Designing an antibody Fv against a DUF1902 domain-containing protein

The target, a DUF1902 domain-containing protein from Campylobacterales: MPAIFTANVEESDNDTWVIRLTDTEDTRQVICKDMDDFSKQLALMSEDYGSDIEVQWSKDDDVTDEHFYELHQQMAKIKEDLDLDD

The starting antibody Fv: VH: QVQLVESGGGVVRPGRSLRLSCAASGFIFSAKDMNWVRQAPGKGLEWVAYISSRSRYIYYRDSVKGRFTISRDDSKNTLYLQMNSLRTEDTAVYYCARQSVEFESFGSYAIYLDVWGLGTTVTVSS VL: DIVMTQSPLSLSVTPGEPASISCRSSQSVKDSNGDTFLDWYLQKPGHSPQLLIYLVSKRFSGVPDRFSGSGSGTEYTLKISRVEAEDVGVYYCMQLFQFPYTFGQGTKLEIK

The two are predicted to dock like this:
């Protein structure tokens, strides 16, 4: 079975958002300020499990649609950069 | 219970103004993008206007641009449509509709209009 | 503006029989991530519209599985495998890919 991580998007101070990354096996958490930080932290936290991992995304009810779109713009850029490096 | 209730419709002569209100309850209104959609008698649905969750982005259909103003007051959980210089072709039932977003996969998401009000009727006639 | 064109505009169906409604967009409604922002809505007589299908083929919560959506390119289809009396109303496709958001003209479904 894959190691399961949860990634919850949350509103933060000063009209910002963060990603709470949780390893569900040991409950360790880190707060990621953006998608670049998320990718780095996930790689660090998951090294002990190899490549068999799953990330389950969610968001709090108070996350604004504008912040949700900002997250997805960052996700799209990461995906686009990977496509260019293929 | 998630609910949207429109009010402020009525019968007016061309060139007059009306202000529609849409009262929201049962969800965090300030987090959601909102839309106005109208339906002329015996006709189909027509999108009118959109406002983002922080009022940063606002869009109108061309036929109402410059005459209609969409706004929101998040402290009152209320969406507004100020309709100036009304024309007979503005006659319709006006609905407010909540826009929602959902994760699908990495970098993918859905958008849809999942909650609709009951509508308020605007009649513009000479 | 993206024009959404439905056919047929009216459909009369015997209960228990299938129904199929087509929608064509005048241009792509697919974003760079491959998401196709095409919804289907039902407006029952005397009611406000309700969401049925989003992202071409995803059923909204509480929508019966006799409703299915499909499509590719600029052509989309809503199918009802076995029409029931409660399915009467006007069906609309809608694109939410770009502003202005646009609906099809509607397809009125009636029971024979």
């Amino acid at each position: 079975m894959p190691a399961i991580f949860t990634a919850n998007v949350e509103e933060s101070d000063n009209d910002t958002w963060v990603i709470r990354l949780t390893d569900t096996e040991d409950t360790r958490q880190v707060i990621c300020k953006d998608m670049d930080d998320f990718s780095k932290q996930l790689a660090l936290m998951s090294e002990d499990y190899g490549s068999d991992i799953e990330v389950q995304w969610s968001k709090d009810d108070d996350v604004t649609d504008e912040h949700f779109y900002e997250l997805h713009q960052q996700m799209a850029k990461i995906k686009e950069d990977l496509d260019l490096d293929d | 219970q998630v609910q949207l209730v429109e009010s402020g419709g009525g019968v007016v002569r061309p060139g007059r103004s009306l202000r529609l209100s849409c009262a929201a309850s049962g969800f965090i209104f300030s987090a959601k993008d909102m839309n106005w959609v109208r339906q002329a008698p015996g006709k189909g649905l027509e999108w009118v206007a959109y406002i983002s969750s922080r009022s940063r982005y606002i869009y109108y259909r061309d036929s109402v641009k410059g005459r209609f103003t969409i706004s929101r007051d998040d402290s009152k959980n209320t969406l507004y449509l100020q309709m100036n210089s009304l024309r007979t072709e503005d006659t319709a039932v006006y609905y407010c509709a909540r826009q929602s977003v959902e994760f699908e996969s990495f970098g993918s998401y859905a958008i849809y209009l999942d909650v609709w009000g009951l509508g308020t009727t605007v009649t513009v006639s000479s | 503006d993206i024009v959404m064109t439905q056919s047929p505009l009216s459909l009369s169906v015997t209960p228990g029989e299938p129904a199929s409604i087509s929608c064509r967009s005048s241009q792509s409604v697919k974003d760079s991530n491959g998401d196709t922002f095409l919804d289907w809505y039902l407006q029952k007589p005397g009611h406000s519209p309700q969401l049925l299908i989003y992202l071409v083929s995803k059923r909204f919560s509480g929508v019966p599985d006799r409703f299915s959506g499909s499509g590719s390119g600029t052509e989309y289809t809503l199918k009802i495998s076995r029409v029931e009396a409660e399915d009467v109303g006007v069906y609309y496709c809608m694109q939410l890919f770009q502003f202005p958001y646009t609906f099809g003209q509607g397809t009125k479904l009636e029971i024979k």

The site combined helical residues from Asp65 to Lys79, a strand from Trp57 to Lys59 and the acidic loop between them, with Asp15 and Met35 nearby. The heavy chain's CDR-H1 loop lay against the acidic loop, CDR-H2 met Glu66, and CDR-H3 covered an aromatic patch around Phe68.

Binder residues are always marked heavy or light, and unmarked residues belong to the target. Numbering is sequential along each chain. All structures and changes in binding were computed, not measured.

Trial 1 put valine in place of heavy Ala31, which rested on Asp62 and shared a backbone hydrogen bond with Asp65. The prediction was a worse binder. The antibody shifted to a different pose, with the valine against Ser12, perhaps because a branched side chain fitted poorly where the two backbones met.

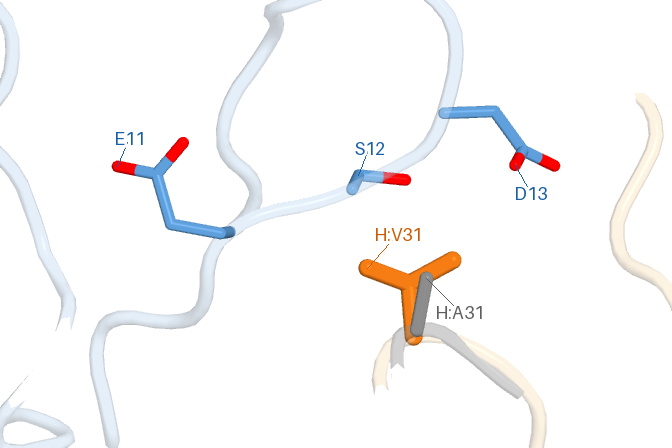
Valine (orange) in place of heavy Ala31 (gray) near target Glu11, Ser12 and Asp13 (blue), with the old binder laid onto the new pose. Here and below, any dashes link polar atoms that lie close in one sampled model; the text follows the consensus of the predictions, so the two can differ.

Trial 2 put tyrosine in place of heavy Phe106, which lay against Met35 and Met75, and valine in place of heavy Ile111, which grazed Tyr69. The variant was modelled as a severely compromised binder. No reliable pose emerged. A hydroxyl may be unwelcome between methionines, but the two mutations were not separated.

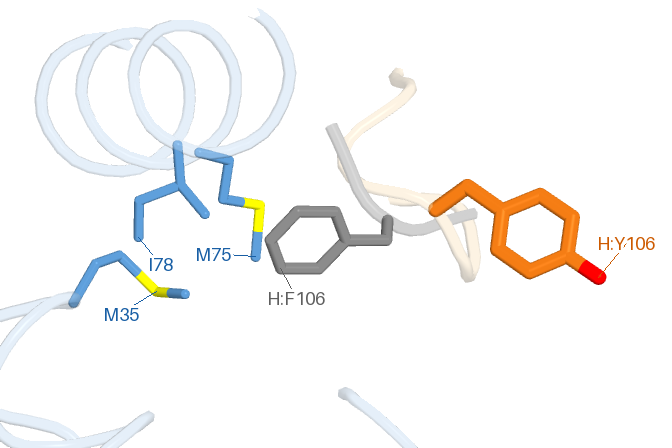
Tyrosine in place of heavy Phe106, overlaid on the earlier pose near Met35, Met75 and Ile78.

Trial 3 put serine in place of heavy Arg56, which only brushed Glu66 and Glu70. For predicted binding, this was about neutral, and the starting design remained the running best. The serine hydrogen-bonded to Glu66 through both backbone and side chain, possibly just offsetting the loss of a positive charge near acidic residues.

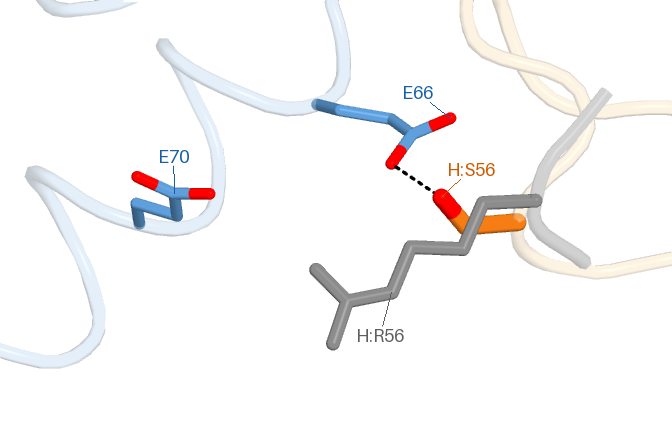
Serine in place of heavy Arg56, beside Glu66 and Glu70.

Trial 4 put tyrosine in place of heavy Arg54, which formed salt bridges with Asp15, Glu66 and Glu70 and a hydrogen bond with His67. A far worse binder was predicted. It could not be placed with confidence, plausibly because a bulky neutral ring was a poor partner for this acidic cluster.

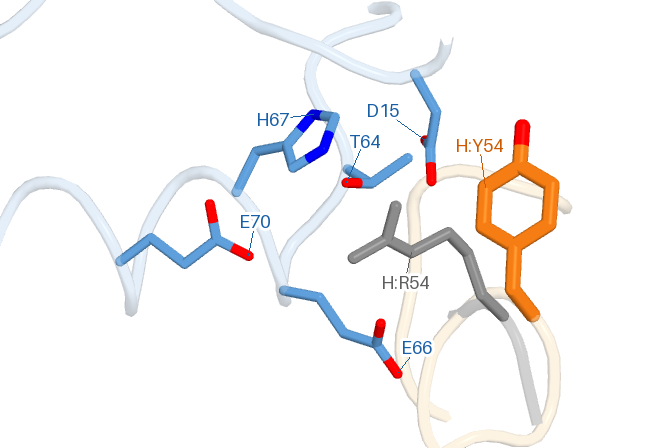
Tyrosine in place of heavy Arg54, overlaid on the earlier pose near Asp15, Glu66, His67 and Glu70.

Trial 5 put proline in place of heavy Phe103 and glycine in place of heavy Ser108. The phenylalanine nestled among Trp57, Ser58, Lys59, Phe68, Leu71 and His72, while the serine skimmed His72. The variant was computed to be a compromised binder. Proline no longer reached Leu71 or His72, and a new salt bridge from heavy Glu102 to Lys59 apparently did not compensate. Either mutation could also have altered the loop's flexibility.

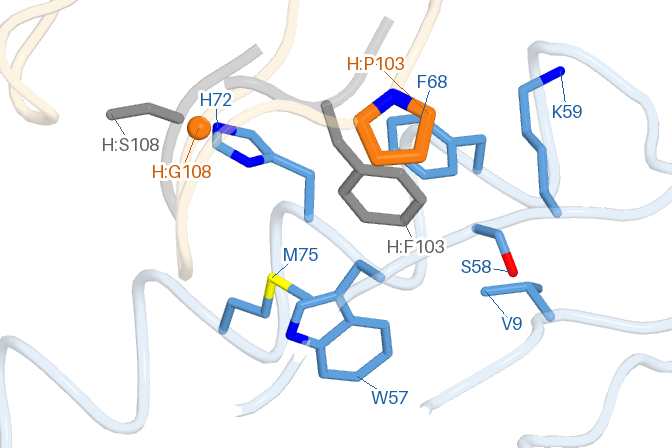
Proline in place of heavy Phe103 and glycine in place of heavy Ser108, near Trp57, Lys59, Phe68 and His72.

Trial 6 put serines in place of heavy Arg54 and heavy Arg56, both at the acidic cluster, and isoleucine in place of heavy Glu104, which had no lasting target contact. For predicted binding, the set was highly detrimental. Its pose was uncertain. Removing both positive charges may have been costly, although the isoleucine could also have contributed.

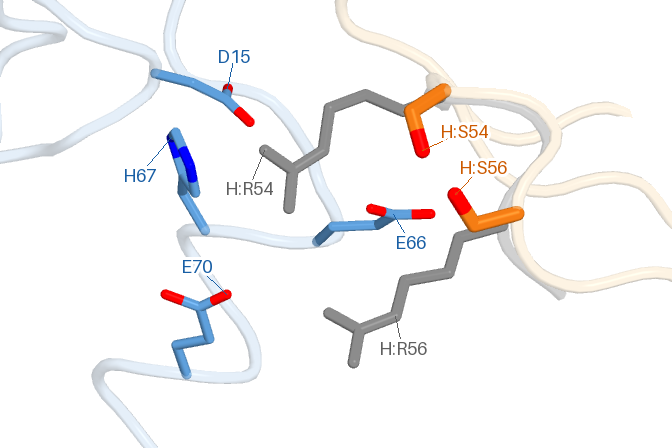
Serines in place of heavy Arg54 and heavy Arg56, overlaid on the earlier pose near Asp15, Glu66 and Glu70.

Trial 7 put arginine in place of heavy Gly107, which grazed His72 and Met75, and asparagine in place of heavy Tyr109, which covered Phe68, Tyr69 and His72. The prediction was a much worse binder. With no dependable pose, lost aromatic packing and crowding at the former glycine were both possible explanations.

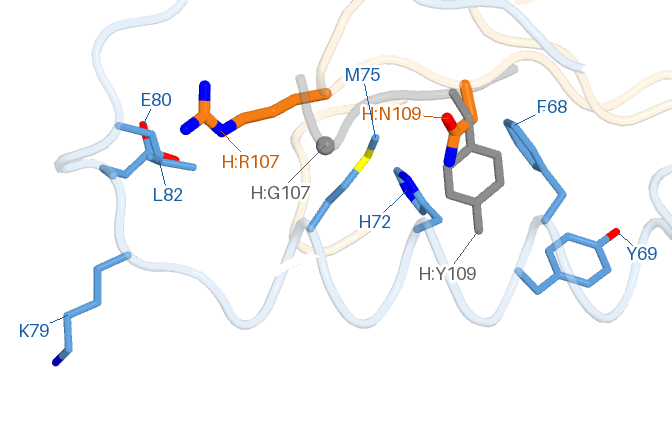
Asparagine in place of heavy Tyr109 and arginine in place of heavy Gly107, near Phe68, Tyr69, His72 and Met75.

Trial 8 put serine in place of heavy Arg56, glutamine in place of light Asn33 and leucine in place of light Phe97. The arginine brushed Glu66 and Glu70, the asparagine brushed Ala76 and Lys79, and the phenylalanine had no consistent target contact. The variant was modelled as an improved binder and became the running best. The serine again bonded to Glu66, and the longer glutamine settled against Ala76. Heavy Arg54 gained Thr64 but released His67 and Glu70. Since the serine alone had been neutral, the gain probably required at least one light-chain mutation.

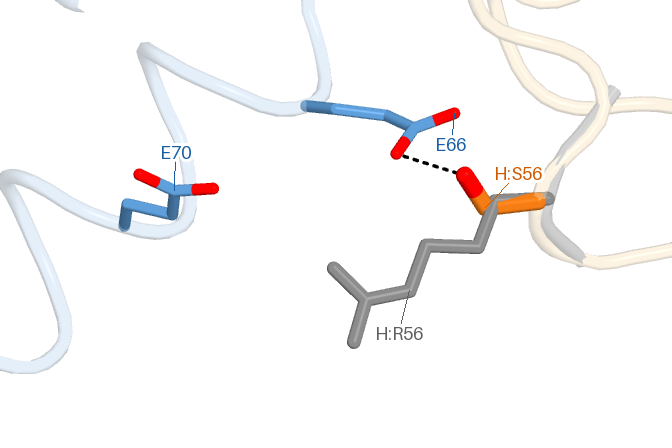
Serine in place of heavy Arg56, with Glu66 and Glu70.

Trial 9 put asparagine in place of heavy Ser55, which skimmed Glu66, and leucine in place of heavy Phe103, which sat between the target's strand and helix. For predicted binding, the pair was strongly detrimental. The asparagine stayed marginal, while leucine touched Trp57, Phe68 and Met75 but missed Ser58, Lys59, Leu71 and His72. Poorer filling of that pocket seemed the likelier cause.

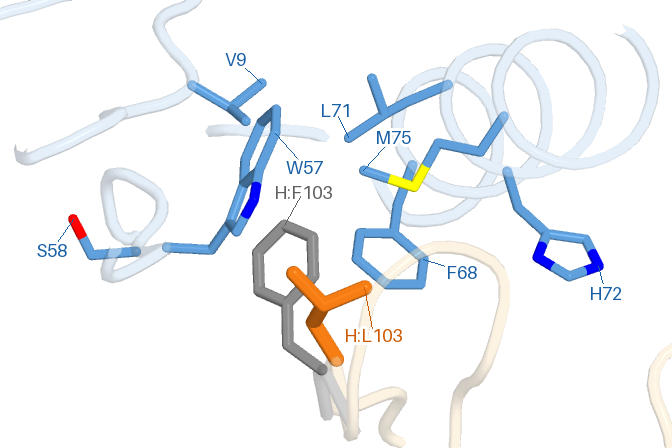
Leucine in place of heavy Phe103, among Trp57, Phe68, Leu71, His72 and Met75.

Trial 10 put lysine in place of heavy Gln99, which hydrogen-bonded to Tyr69. A better binder was predicted, and the mutation was carried forward. Lysine kept the bond and also leaned against Tyr69, although heavy Asp33 lost a hydrogen bond to that residue. The positive charge may have eased repulsion between heavy Asp33 and the target's Asp65.

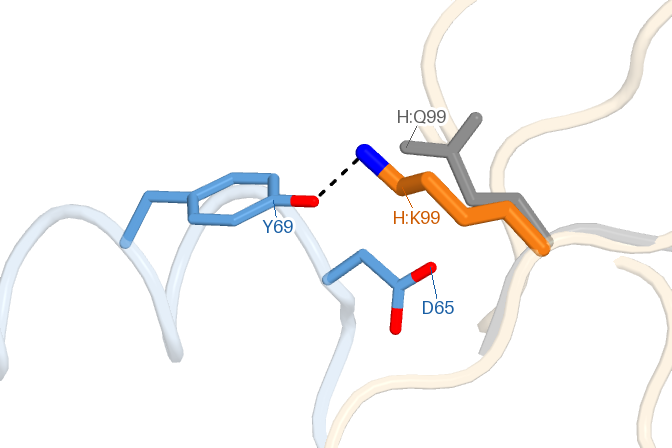
Lysine in place of heavy Gln99, beside Asp65 and Tyr69.

Trial 11 put leucine in place of light Asp35 and tyrosine in place of light Phe37, neither of which touched the target consistently. The variant was computed to be an improved binder and became the running best. The new residues also lacked lasting target contacts, so direct interactions did not explain the gain. Elsewhere, heavy Asp33 regained its bond to Tyr69 and the backbone of heavy Phe106 bonded to Lys79, while heavy Lys99 and light Gln33 lost some packing. The pair may have repositioned neighbouring loops.

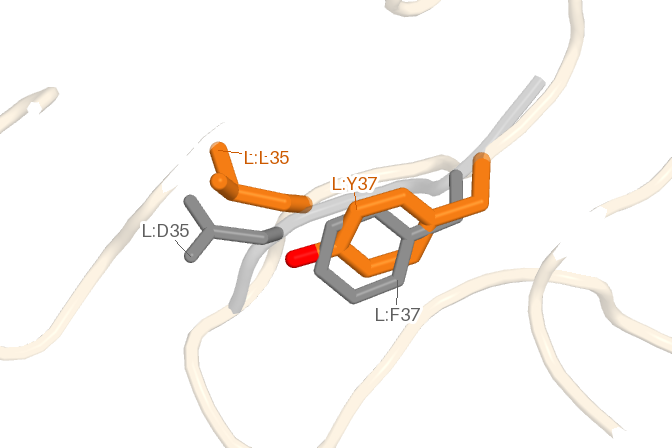
Leucine in place of light Asp35 and tyrosine in place of light Phe37, with no target residue close enough to draw.

Trial 12 put aspartate in place of heavy Phe103, in the pocket by Trp57 and Phe68, and tyrosine in place of heavy Gly107, which grazed His72, Met75 and Lys79. For predicted binding, this was severely detrimental. Aspartate kept only Phe68 and a hydrogen bond to His72. The tyrosine lay on Met75 and Lys79, and heavy Phe106 left Met35. A charge in a largely nonpolar pocket and a displaced neighbour may both have hurt.

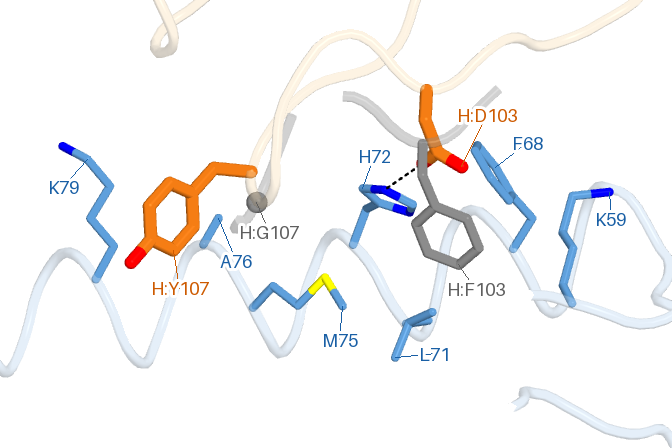
Aspartate in place of heavy Phe103 and tyrosine in place of heavy Gly107, near Phe68, His72, Met75 and Lys79.

Trial 13 put tryptophan alone in place of heavy Gly107, beside the same helical residues. The prediction was a far worse binder. The ring reached Met75, Ile78, Lys79 and Leu82, but heavy Phe106 moved from Met35 to Phe38 and Val55, and packing at Asp65 and Tyr69 loosened. The added bulk probably disturbed a fit worth more than the new contacts.

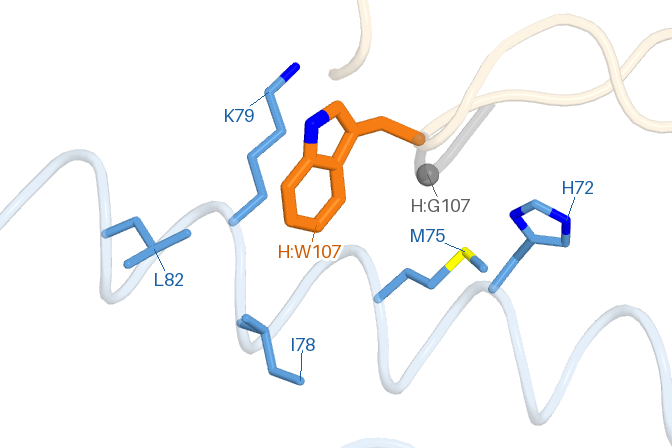
Tryptophan in place of heavy Gly107, near Met75, Ile78, Lys79 and Leu82.

Trial 14 put tyrosine in place of heavy Ile28, lysine in place of heavy Ala31 and isoleucine in place of heavy Tyr50. The first two positions lay on the acidic loop, and the third brushed Tyr69. The variant was modelled as a badly compromised binder. The loop contacts survived and the lysine added Thr64, but the isoleucine lost touch with the target and CDR-H2 gave up several contacts with Glu66. That looser grip might explain the result, though no single mutation could be blamed.

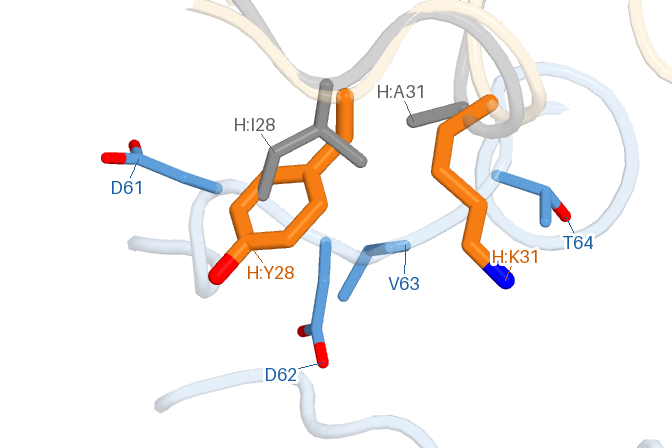
Lysine in place of heavy Ala31 and tyrosine in place of heavy Ile28, along Asp61, Asp62, Val63 and Thr64.

Trial 15 put glycine in place of heavy Arg54, which by then touched Thr64 and Glu66 and formed a salt bridge with Asp15, and lysine in place of heavy Ser56, which bonded to Glu66. For predicted binding, the pair was roughly neutral, and it was not kept. Glycine made no stable contact and lysine only grazed Glu66, so the contacts did not explain this tolerance. Perhaps keeping one positive charge near the acidic cluster was enough.

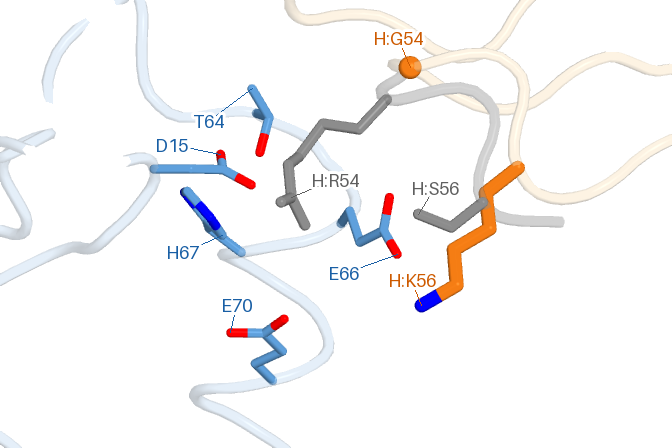
Glycine in place of heavy Arg54 and lysine in place of heavy Ser56, near Asp15, Thr64, Glu66 and Glu70.

Trial 16 put leucine alone in place of heavy Phe103, the ring spanning the target's strand and helix. A far worse binder was predicted. Leucine retained only Trp57 and His72, suggesting that hydrophobicity was not enough and that the pocket favored a broad, flat ring.

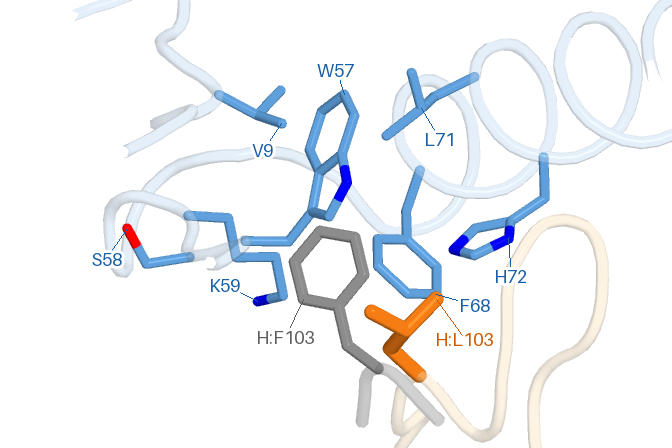
Leucine in place of heavy Phe103, among Trp57, Lys59, Phe68, Leu71 and His72.

Trial 17 put phenylalanine in place of heavy Tyr57, which rested on Glu66, and tyrosines in place of heavy Phe103, in its pocket, and heavy Phe106, against Met35, Met75 and Lys79. The variant was computed to be a severely compromised binder. Heavy Phe57 and heavy Tyr106 kept their packing, though the latter lost the backbone bond to Lys79. Heavy Tyr103 held only Trp57 and His72. The added hydroxyls may have suited these nonpolar surfaces poorly, but their effects were not isolated.

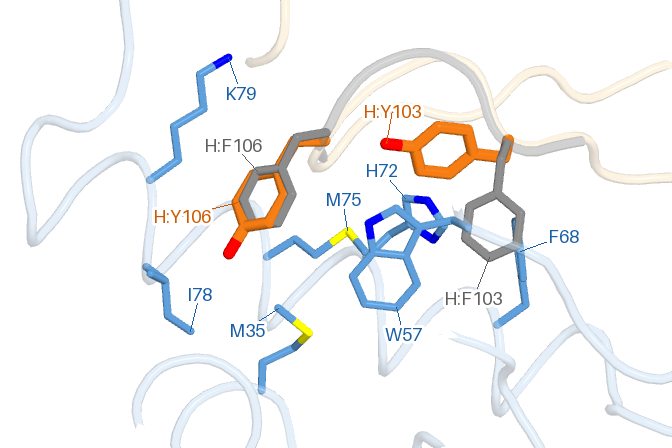
Tyrosines in place of heavy Phe103 and heavy Phe106, near Met35, Trp57, Phe68, His72 and Met75.

The best design overall came from trial 11 and was predicted to bind far better than the start. It carried heavy Ser56 and heavy Lys99, with light Gln33, light Leu35, light Tyr37 and light Leu97.

Its sequence: VH: QVQLVESGGGVVRPGRSLRLSCAASGFIFSAKDMNWVRQAPGKGLEWVAYISSRSSYIYYRDSVKGRFTISRDDSKNTLYLQMNSLRTEDTAVYYCARKSVEFESFGSYAIYLDVWGLGTTVTVSS VL: DIVMTQSPLSLSVTPGEPASISCRSSQSVKDSQGLTYLDWYLQKPGHSPQLLIYLVSKRFSGVPDRFSGSGSGTEYTLKISRVEAEDVGVYYCMQLLQFPYTFGQGTKLEIK

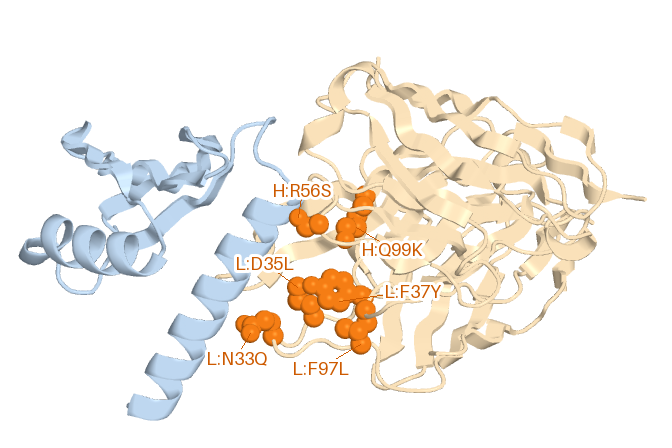
The whole final complex, with the target pale blue, the binder pale orange and the side chains that differ from the start as orange spheres.

The predictions favored an aromatic CDR-H3 on this target: heavy Phe103 between strand and helix, heavy Phe106 on Met35 and Met75, and heavy Tyr109 with heavy Val101 over Phe68 and Tyr69. Around that core they favored lysine at heavy 99 beside Tyr69, a small residue at heavy 31, and a CDR-H2 that hydrogen-bonded to Glu66, probably with a positive charge at heavy 54 or 56. The light-chain mutations helped in groups, with only light Gln33 contacting the target in the end, at Lys79.

The predictions argued against replacing heavy Phe103, even with leucine, and against bulk at heavy Gly107, valine at heavy 31 or tyrosine at heavy 54. Tyrosine at heavy 106 and asparagine at heavy 109 also looked risky, though both appeared only alongside other mutations. Preserving the fit of the core seemed to matter more than adding contacts around it.